Q: The target is a rhodanese domain-containing protein from Cyanophyceae.

Target sequence: MSPEAKPPTVNQTSLEQTLPIPPEQQMPVSSPQALKQRLEWGEPALTILDARDNESFLEEHITGAMLLEFVEDSLSSMSDDRDIYVYADGEENAKQAAEKLRNKGFNRVSRIEGGLANWKSIAGPTEGRAA

Starting binder: MSLEELDEEIDEYFEELFSKYERLDGRIKRYIRLGREDLQDKIEFARKLLKDPKEKEAKLRSIMEMFDKIPKRFDKILKKLD

Predicted starting complex, target first:
Amino acid sequence: MSPEAKPPTVNQTSLEQTLPIPPEQQMPVSSPQALKQRLEWGEPALTILDARDNESFLEEHITGAMLLEFVEDSLSSMSDDRDIYVYADGEENAKQAAEKLRNKGFNRVSRIEGGLANWKSIAGPTEGRAA
Amino acid sequence: MSLEELDEEIDEYFEELFSKYERLDGRIKRYIRLGREDLQDKIEFARKLLKDPKEKEAKLRSIMEMFDKIPKRFDKILKKLD
């Protein structure tokens, strides 16, 4: 059967070939390499939250990170399907921060394995006084 | 450029992008919606965090650099759809 003339529309197959396919679900823990690859591809809307204290944040943090303490009041206005990466001082603090975010309704939360130290060990870009 | 001017420029860009491609795949609609949201949250964060004008200017410059990369990525995607 011959196809009719198509209306002018976006080519869905070409779109699938040009966009990264985000994971169906964020892994509870992500390597810093996995985050870095997504950022290098240029994926917009990867949200990085620093769950450490303000002094640690000002000294050095992952480029583009926001201090969780300072955005906590704004979390209810954020879309719950955002891809969120969170890190802290130590795994237990990062687990607690991730659980807090999940309890607030965010369903795509992942911890960055090894936090800032592992990020720096793979030459991940940072900002702050020490950067 | 002020944080308010950058916020308005981000709004205008994403509104034009969505309007131009209103029947896009749900994944690109998601990127448009969340990309705008994340950049504007970073602007509000900068307003709250930084009382030092030097630190505020540095964060504003960082946000501008992130925003500058987004049109280039979408231009590549949209060119392949034409």

All structures and binding effects here are predicted by computer, and none is a laboratory result.

The first variant is D38→N/K42→M/L49→F. Binder D38 hydrogen-bonds to target T47 and pairs with R82, K42 lies against target G64 and M66, and L49 touches target F70. What happens?

A: Predicted affinity rises, and all three substitutions are kept. N38 bonds to target T47, R82 and the backbone of P44 and L46, probably because an amide can both donate and accept hydrogen bonds. M42 keeps lysine's contacts without its charge. F49 spreads across target N54, F57, L58, L67 and F70, a largely hydrophobic patch. Any of them could contribute.

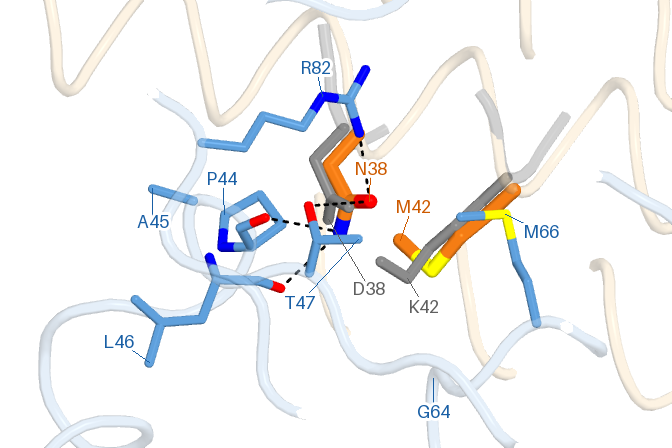
D38→N and K42→M near target P44, L46, T47, G64, M66 and R82, with old side chains gray, new ones orange and target residues blue. Throughout, dashed lines are the polar contacts of just the one model drawn; the discussion ignores those that don't recur across predictions.

Q: What about G35→A/K69→I/F74→I? G35 grazes target P44 and A45, K69 forms a salt bridge with target E43, and F74 brushes target L19.

A: It scores above the previous variant and becomes the best design so far. A35 rests on target P44 and A45, I69 leans against target E43, and I74 makes no lasting contact. Alanine may fill a small gap and steady its helix, though its share is unknown.

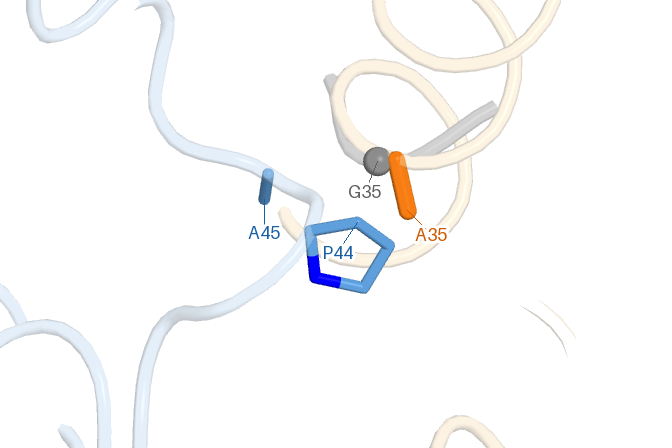
G35→A beside target P44 and A45.

Q: And R30→Y/A35→L/E55→Y? Besides A35's contacts, R30 forms salt bridges with target D81 and D83, and E55 with target R129.

A: Predicted affinity falls sharply, so these are dropped. The binder shifts: Y30 bonds to target S79, L35 touches only target P44, and Y55 meets target R129. Lost charge pairs or crowding by leucine could be responsible.

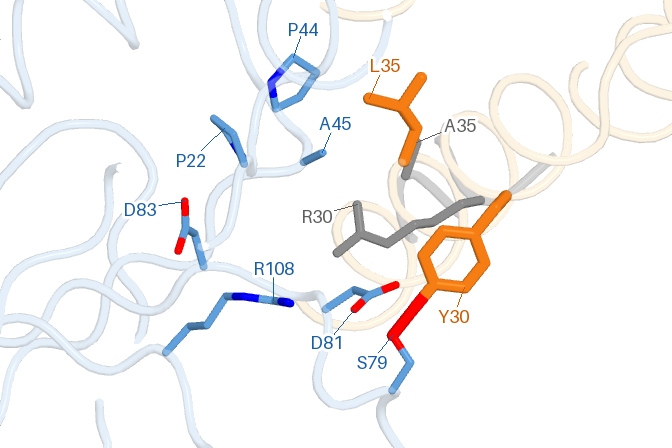
R30→Y and A35→L with target P44, A45, S79, D81 and D83.

Q: Next is Y31→W/L39→Q/F45→K. Y31 covers target G42, E43 and A45, binder L39 touches target P44, and F45 sits among target F57, M66, L67, F70 and V71.

A: This scores far below the best design so far, with no reliable binding arrangement. A charged lysine in F45's hydrophobic site is a plausible cause, but the other substitutions may matter too.

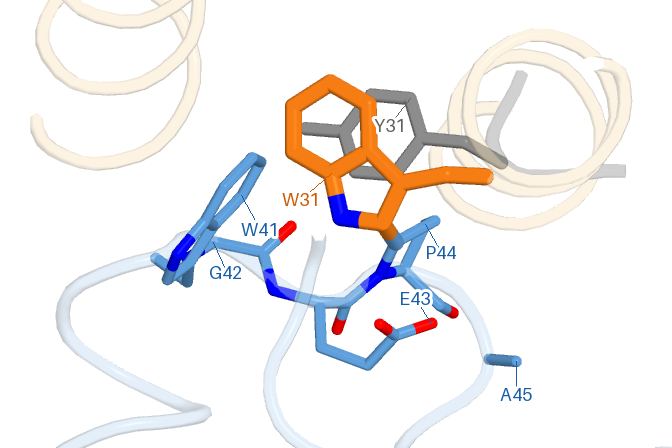
Y31→W near target W41 through A45.

Q: How does N38→D/I70→V fare? N38 bonds to target T47 and the P44 and L46 backbone, while I70 touches target P44.

A: It is predicted to diminish binding greatly. D38 regains the salt bridge with target R82 but trades asparagine's bonds for one to the target A45 backbone, and V70 loses contact. A charge pair may be a poor substitute for the amide's network.

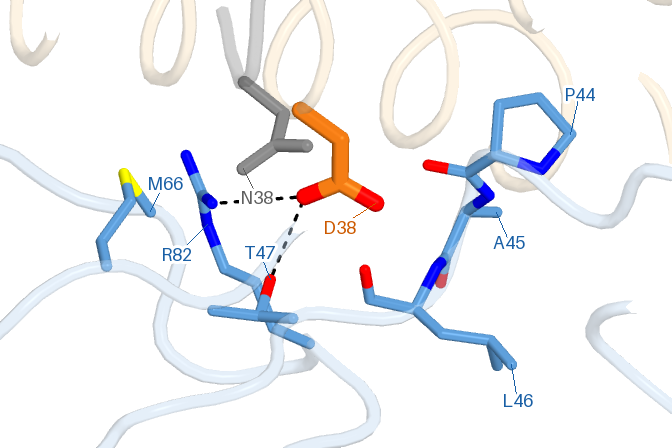
N38→D with target P44, A45, L46, T47 and R82.

Q: What of R33→M/S62→G/R73→E? R33 engages target S79 and D81, S62 bonds to target E127, and R73 lies along target E40 and W41, bonding to the backbone there.

A: Predicted affinity is much lower. The binder moves, M33 and G62 lose their partners, and E73 only skims target W41. Glutamate cannot donate hydrogen bonds as arginine does, and target E40 and E43 may repel it.

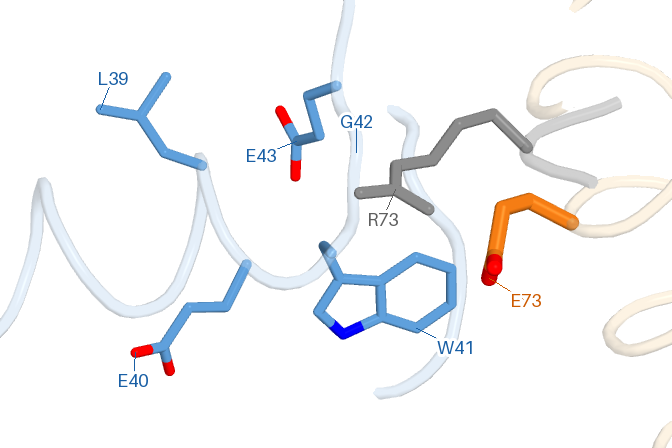
R73→E beside target L39 through E43.

Q: Then comes F45→L/E55→R/K59→Q. F45 occupies its hydrophobic site, E55 pairs with target R129, and K59 engages target H61 and E127.

A: The combination is predicted to be very harmful, and no dependable complex emerges. Leucine may underfill the site, while the other substitutions remove charge pairs and could set arginine against arginine.

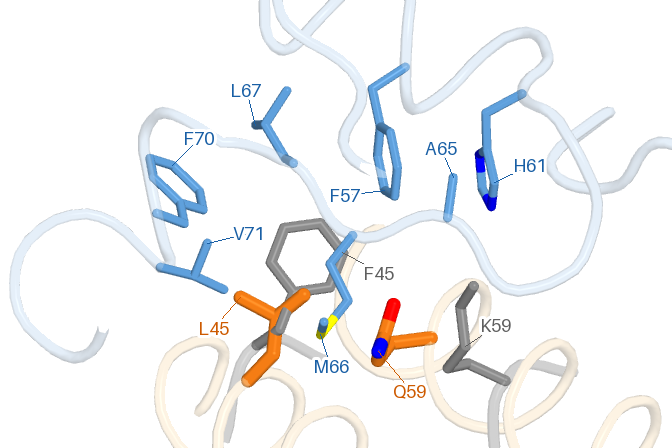
F45→L and K59→Q with target F57, H61, M66, L67, F70 and V71.

Q: What does Y31→T/M66→L do? Y31 also bonds to the target E43 backbone, and binder M66 touches target P44 and T63.

A: Predicted affinity drops steeply. T31 reaches only target P44, and L66 has no steady partner. Both are shorter, and probably leave the loop around target P44 less well held.

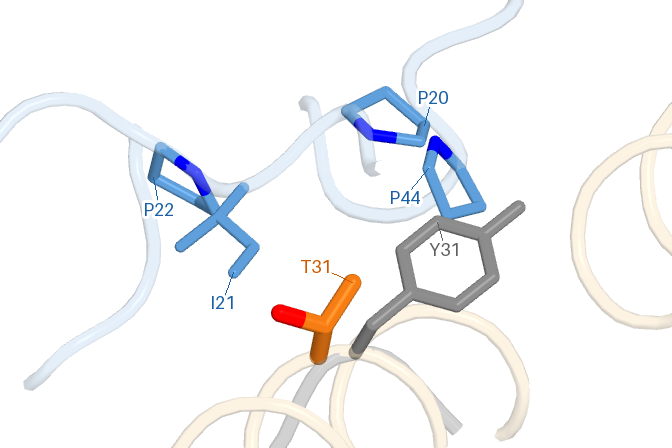
Y31→T near target P20, I21, P22 and P44, with the old binder overlaid on the new pose.

Q: And K59→T/M66→R/I70→R? K59 holds target H61 and E127, while binder M66 and I70 both meet target P44.

A: It scores far below the best design so far. The binder is displaced, T59 and R70 make no stable contact, and R66 just grazes target T63 and G64. Long charged side chains probably suit the proline surface poorly, and a salt bridge is gone too.

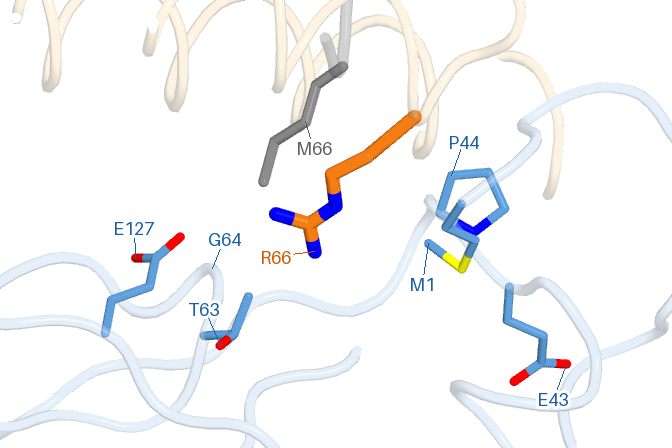
M66→R near target E43, P44, T63 and G64.

Q: How about Y31→T/L50→Y/K76→L? Y31 lies along target G42, E43 and A45, L50 brushes target L58, and K76 rests on target W41.

A: Predicted affinity is lower. Y50 settles against target L58, but T31 only skims target P22 and A45, and L76 leaves target W41. The added contact apparently cannot offset those losses.

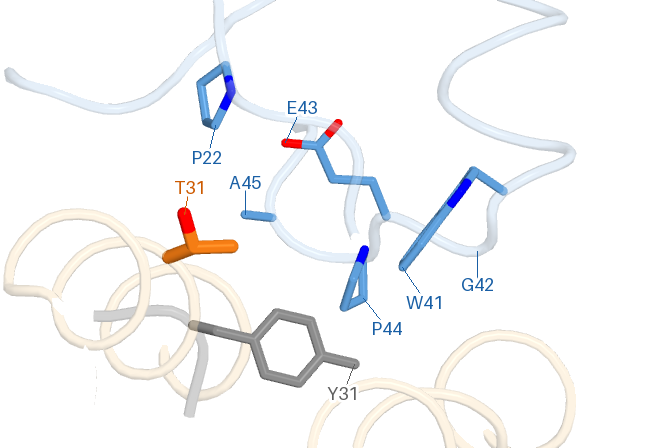
Y31→T with target P22, G42, E43 and A45.

Q: What if Y31→T/N38→D/M66→L come together? All three old residues contact the target stretch from G42 to T47.

A: They are predicted to weaken binding severely. T31 touches target P44, L66 loses contact, and D38 engages target T47 and R82 without the backbone bonds. Y31→T/M66→L already scores poorly, so aspartate's own effect is unclear.

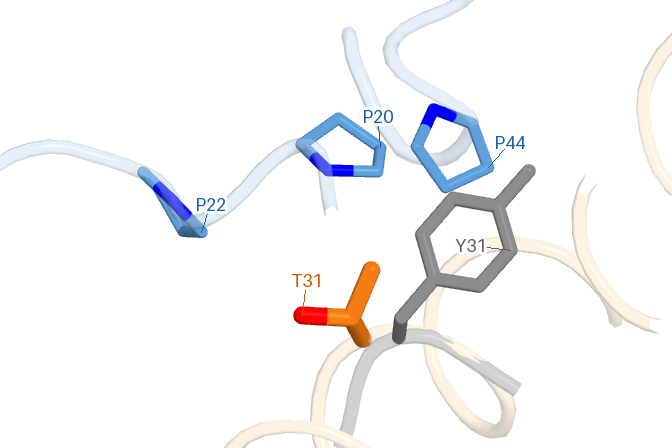
Y31→T near target P20, P22 and P44, with the old binder superimposed on the new pose.

Q: And N38→F/F45→K? N38 bonds to target P44, L46 and T47, and F45 nestles between target F57, M66, L67, F70 and V71.

A: This scores far below the best design so far, and its placement is uncertain. Both substitutions look mismatched: a nonpolar ring among hydrogen-bonding partners, and a charge among hydrophobic ones.

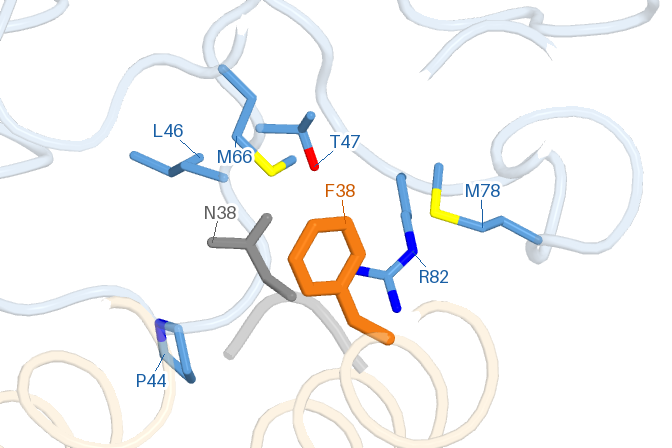
N38→F with target P44, L46, T47 and R82.

Q: What about I28→T/I70→V? I28 now has no steady target contact, and I70 touches target P44.

A: The pair is predicted to boost binding and is carried forward. T28 stays clear of the target, while V70 keeps target P44. Binder N38, M66 and R73 gain contacts with target T47, G64 and L19, respectively. The substituted residues' own contacts don't explain the improvement. Valine's acceptability here does suggest that aspartate was the main problem in N38→D/I70→V.

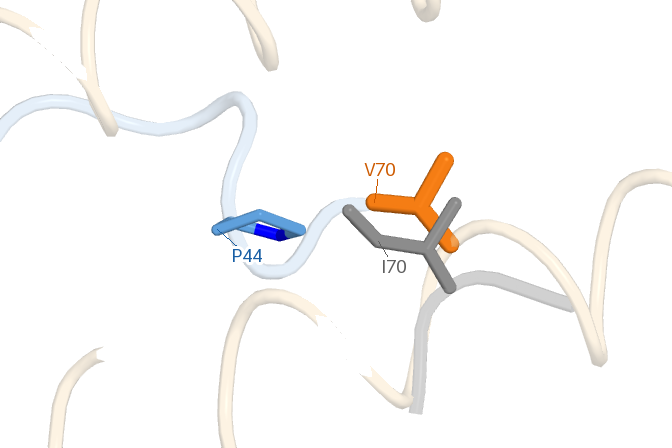
I70→V beside target P44.

Q: Next is R27→E/R30→K/E55→F. R27 grazes target I21 and P22, R30 pairs with target D81 and D83, and E55 with target R129.

A: Predicted affinity falls far below that of the new best design. E27 loses contact, F55 lies against target L58 and R129, and K30 touches target D81 without either salt bridge. Positive charge alone may not replace arginine's reach and branched tip.

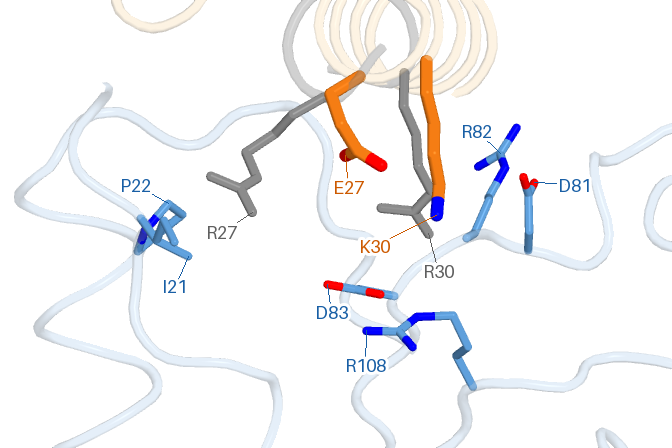
R30→K and R27→E with target I21, P22, D81 and D83.

Q: How does D41→E/F49→Y do? D41 touches target M66 and pairs with R82, while F49 covers the patch around target F57 and L67.

A: It is predicted to be harmful. E41 touches target M66 and M78 and bonds to S74, but loses R82. Y49 retains only target F70, perhaps because its hydroxyl fits the hydrophobic patch poorly.

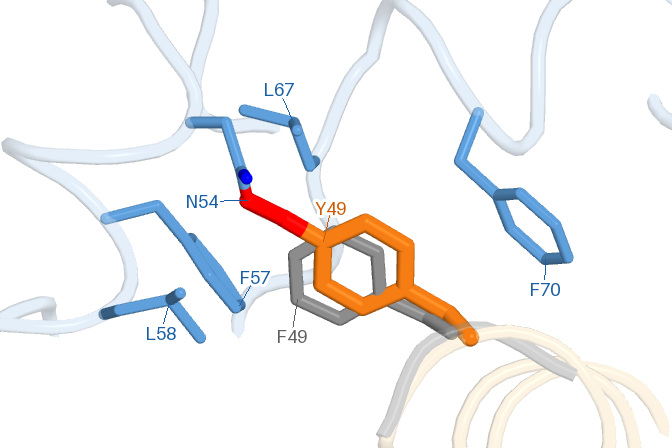
F49→Y with target N54, F57, L58, L67 and F70.

Q: And R27→M/R30→N/R73→F? R27 skims target I21 and P22, R30 holds target D81 and D83, and R73 bonds to the target backbone at E40, W41 and E43.

A: Predicted affinity is far lower, with no trustworthy pose. Losing three arginines probably costs both salt bridges and backbone bonds, and removes positive charge facing acidic target loops.

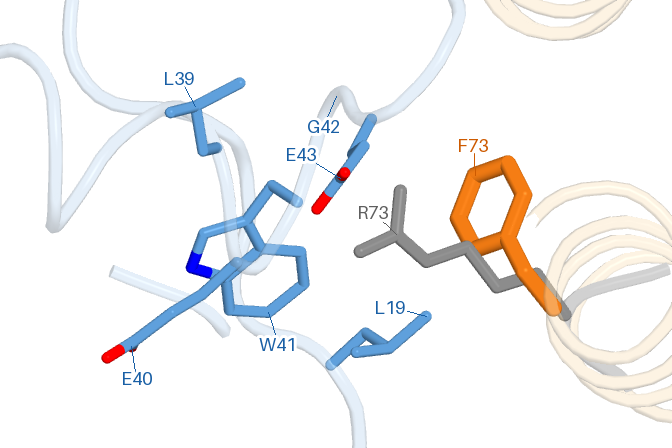
R73→F near target L19 and L39 through E43, with the variant overlaid on the earlier design's pose.

Q: What does M42→F/R73→V give? M42 lies against target G64 and M66, and R73, besides its backbone bonds, touches target L19 and W41.

A: A large fall in predicted affinity. F42 keeps methionine's partners, whereas V73 merely brushes target W41 and G42. That points to the lost arginine, although the bulkier F42 could contribute.

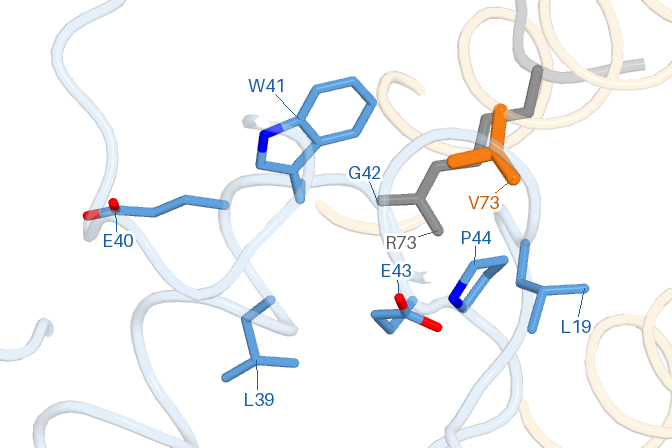
R73→V with target L19, E40, W41, G42 and E43.

Q: What about R33→E/E55→A? R33 engages target S79 and D81, and E55 pairs with target R129.

A: This scores below the best design so far. Neither new residue holds the target, the binder shifts, and its R30 loses target D83. Repulsion between E33 and target D81 may add to the cost of the lost salt bridges.

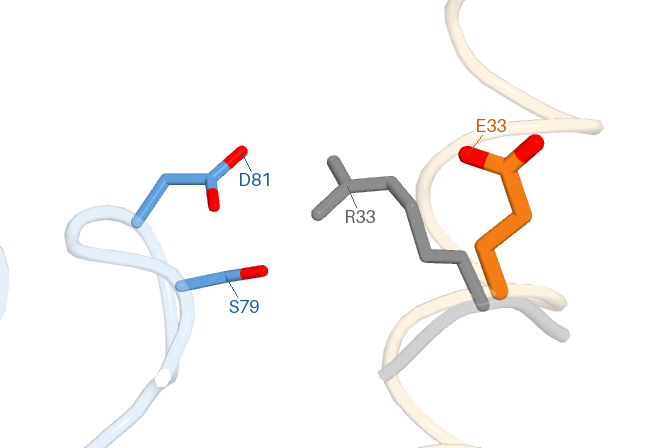
R33→E beside target S79 and D81.

Q: And L34→Q/N38→E? L34 rests on target A45 and R82, and N38 bonds to target P44, L46, T47 and R82.

A: Binding is predicted to diminish sharply. Q34 hardly reaches target A45 and D81. E38 keeps target T47 and pairs with R82 but, like aspartate, loses the P44 and L46 backbone bonds, which again suggests that the amide matters.

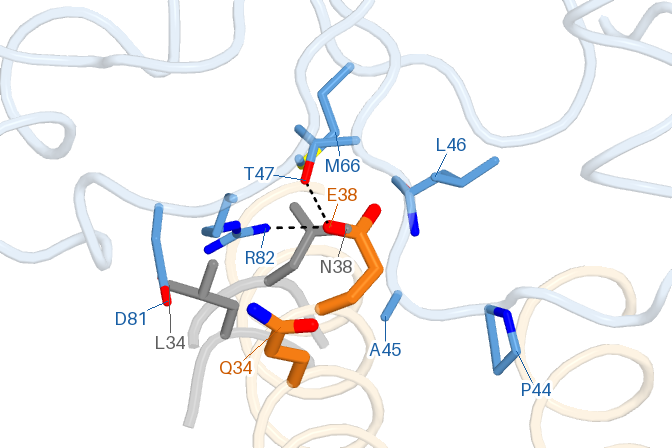
N38→E and L34→Q with target P44, A45, L46, T47, D81 and R82.

Q: Which design is best overall?

A: The one carrying I28→T/G35→A/D38→N/K42→M/L49→F/K69→I/I70→V/F74→I. It scores far above the starting binder, with a confidently predicted interface.

Final binder: MSLEELDEEIDEYFEELFSKYERLDGRTKRYIRLARENLQDMIEFARKFLKDPKEKEAKLRSIMEMFDIVPKRIDKILKKLD

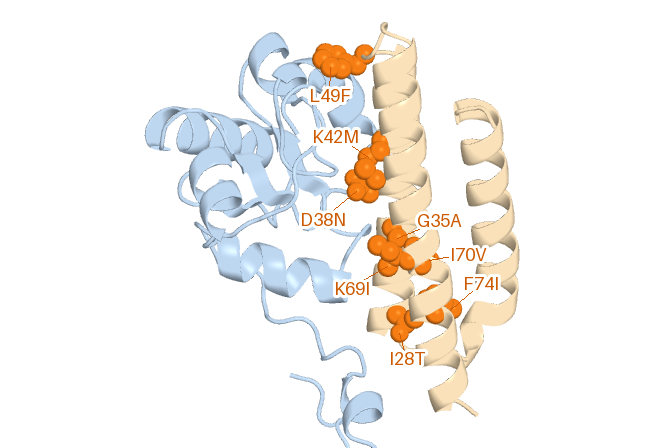
The final complex, with the target pale blue, the binder pale orange and side chains that differ from the start as orange spheres.

Q: What does this target want from a binder?

A: Every variant combines substitutions, so these preferences are inferences. The predictions favor phenylalanines at binder positions 45 and 49 on the hydrophobic patch around target F57, L67 and F70, with M42 against target G64 and M66. Along target G42 to T47, they favor aromatic Y31, small A35, hydrogen-bonding N38 and nonpolar side chains at 34, 39, 66, 69 and 70.

Around those, they favor binder R73 for the target backbone near W41, and complementary charges: binder R30 and R33 at the target's D81 and D83 patch, D41 at target R82, E55 at target R129 and K59 at target E127.

They disfavor charges against hydrophobic surfaces, acids at binder position 38, shortening Y31 and replacing the arginines at 30, 33 and 73. Even conservative swaps such as R30→K and F49→Y come with lost contacts and lower predicted affinity.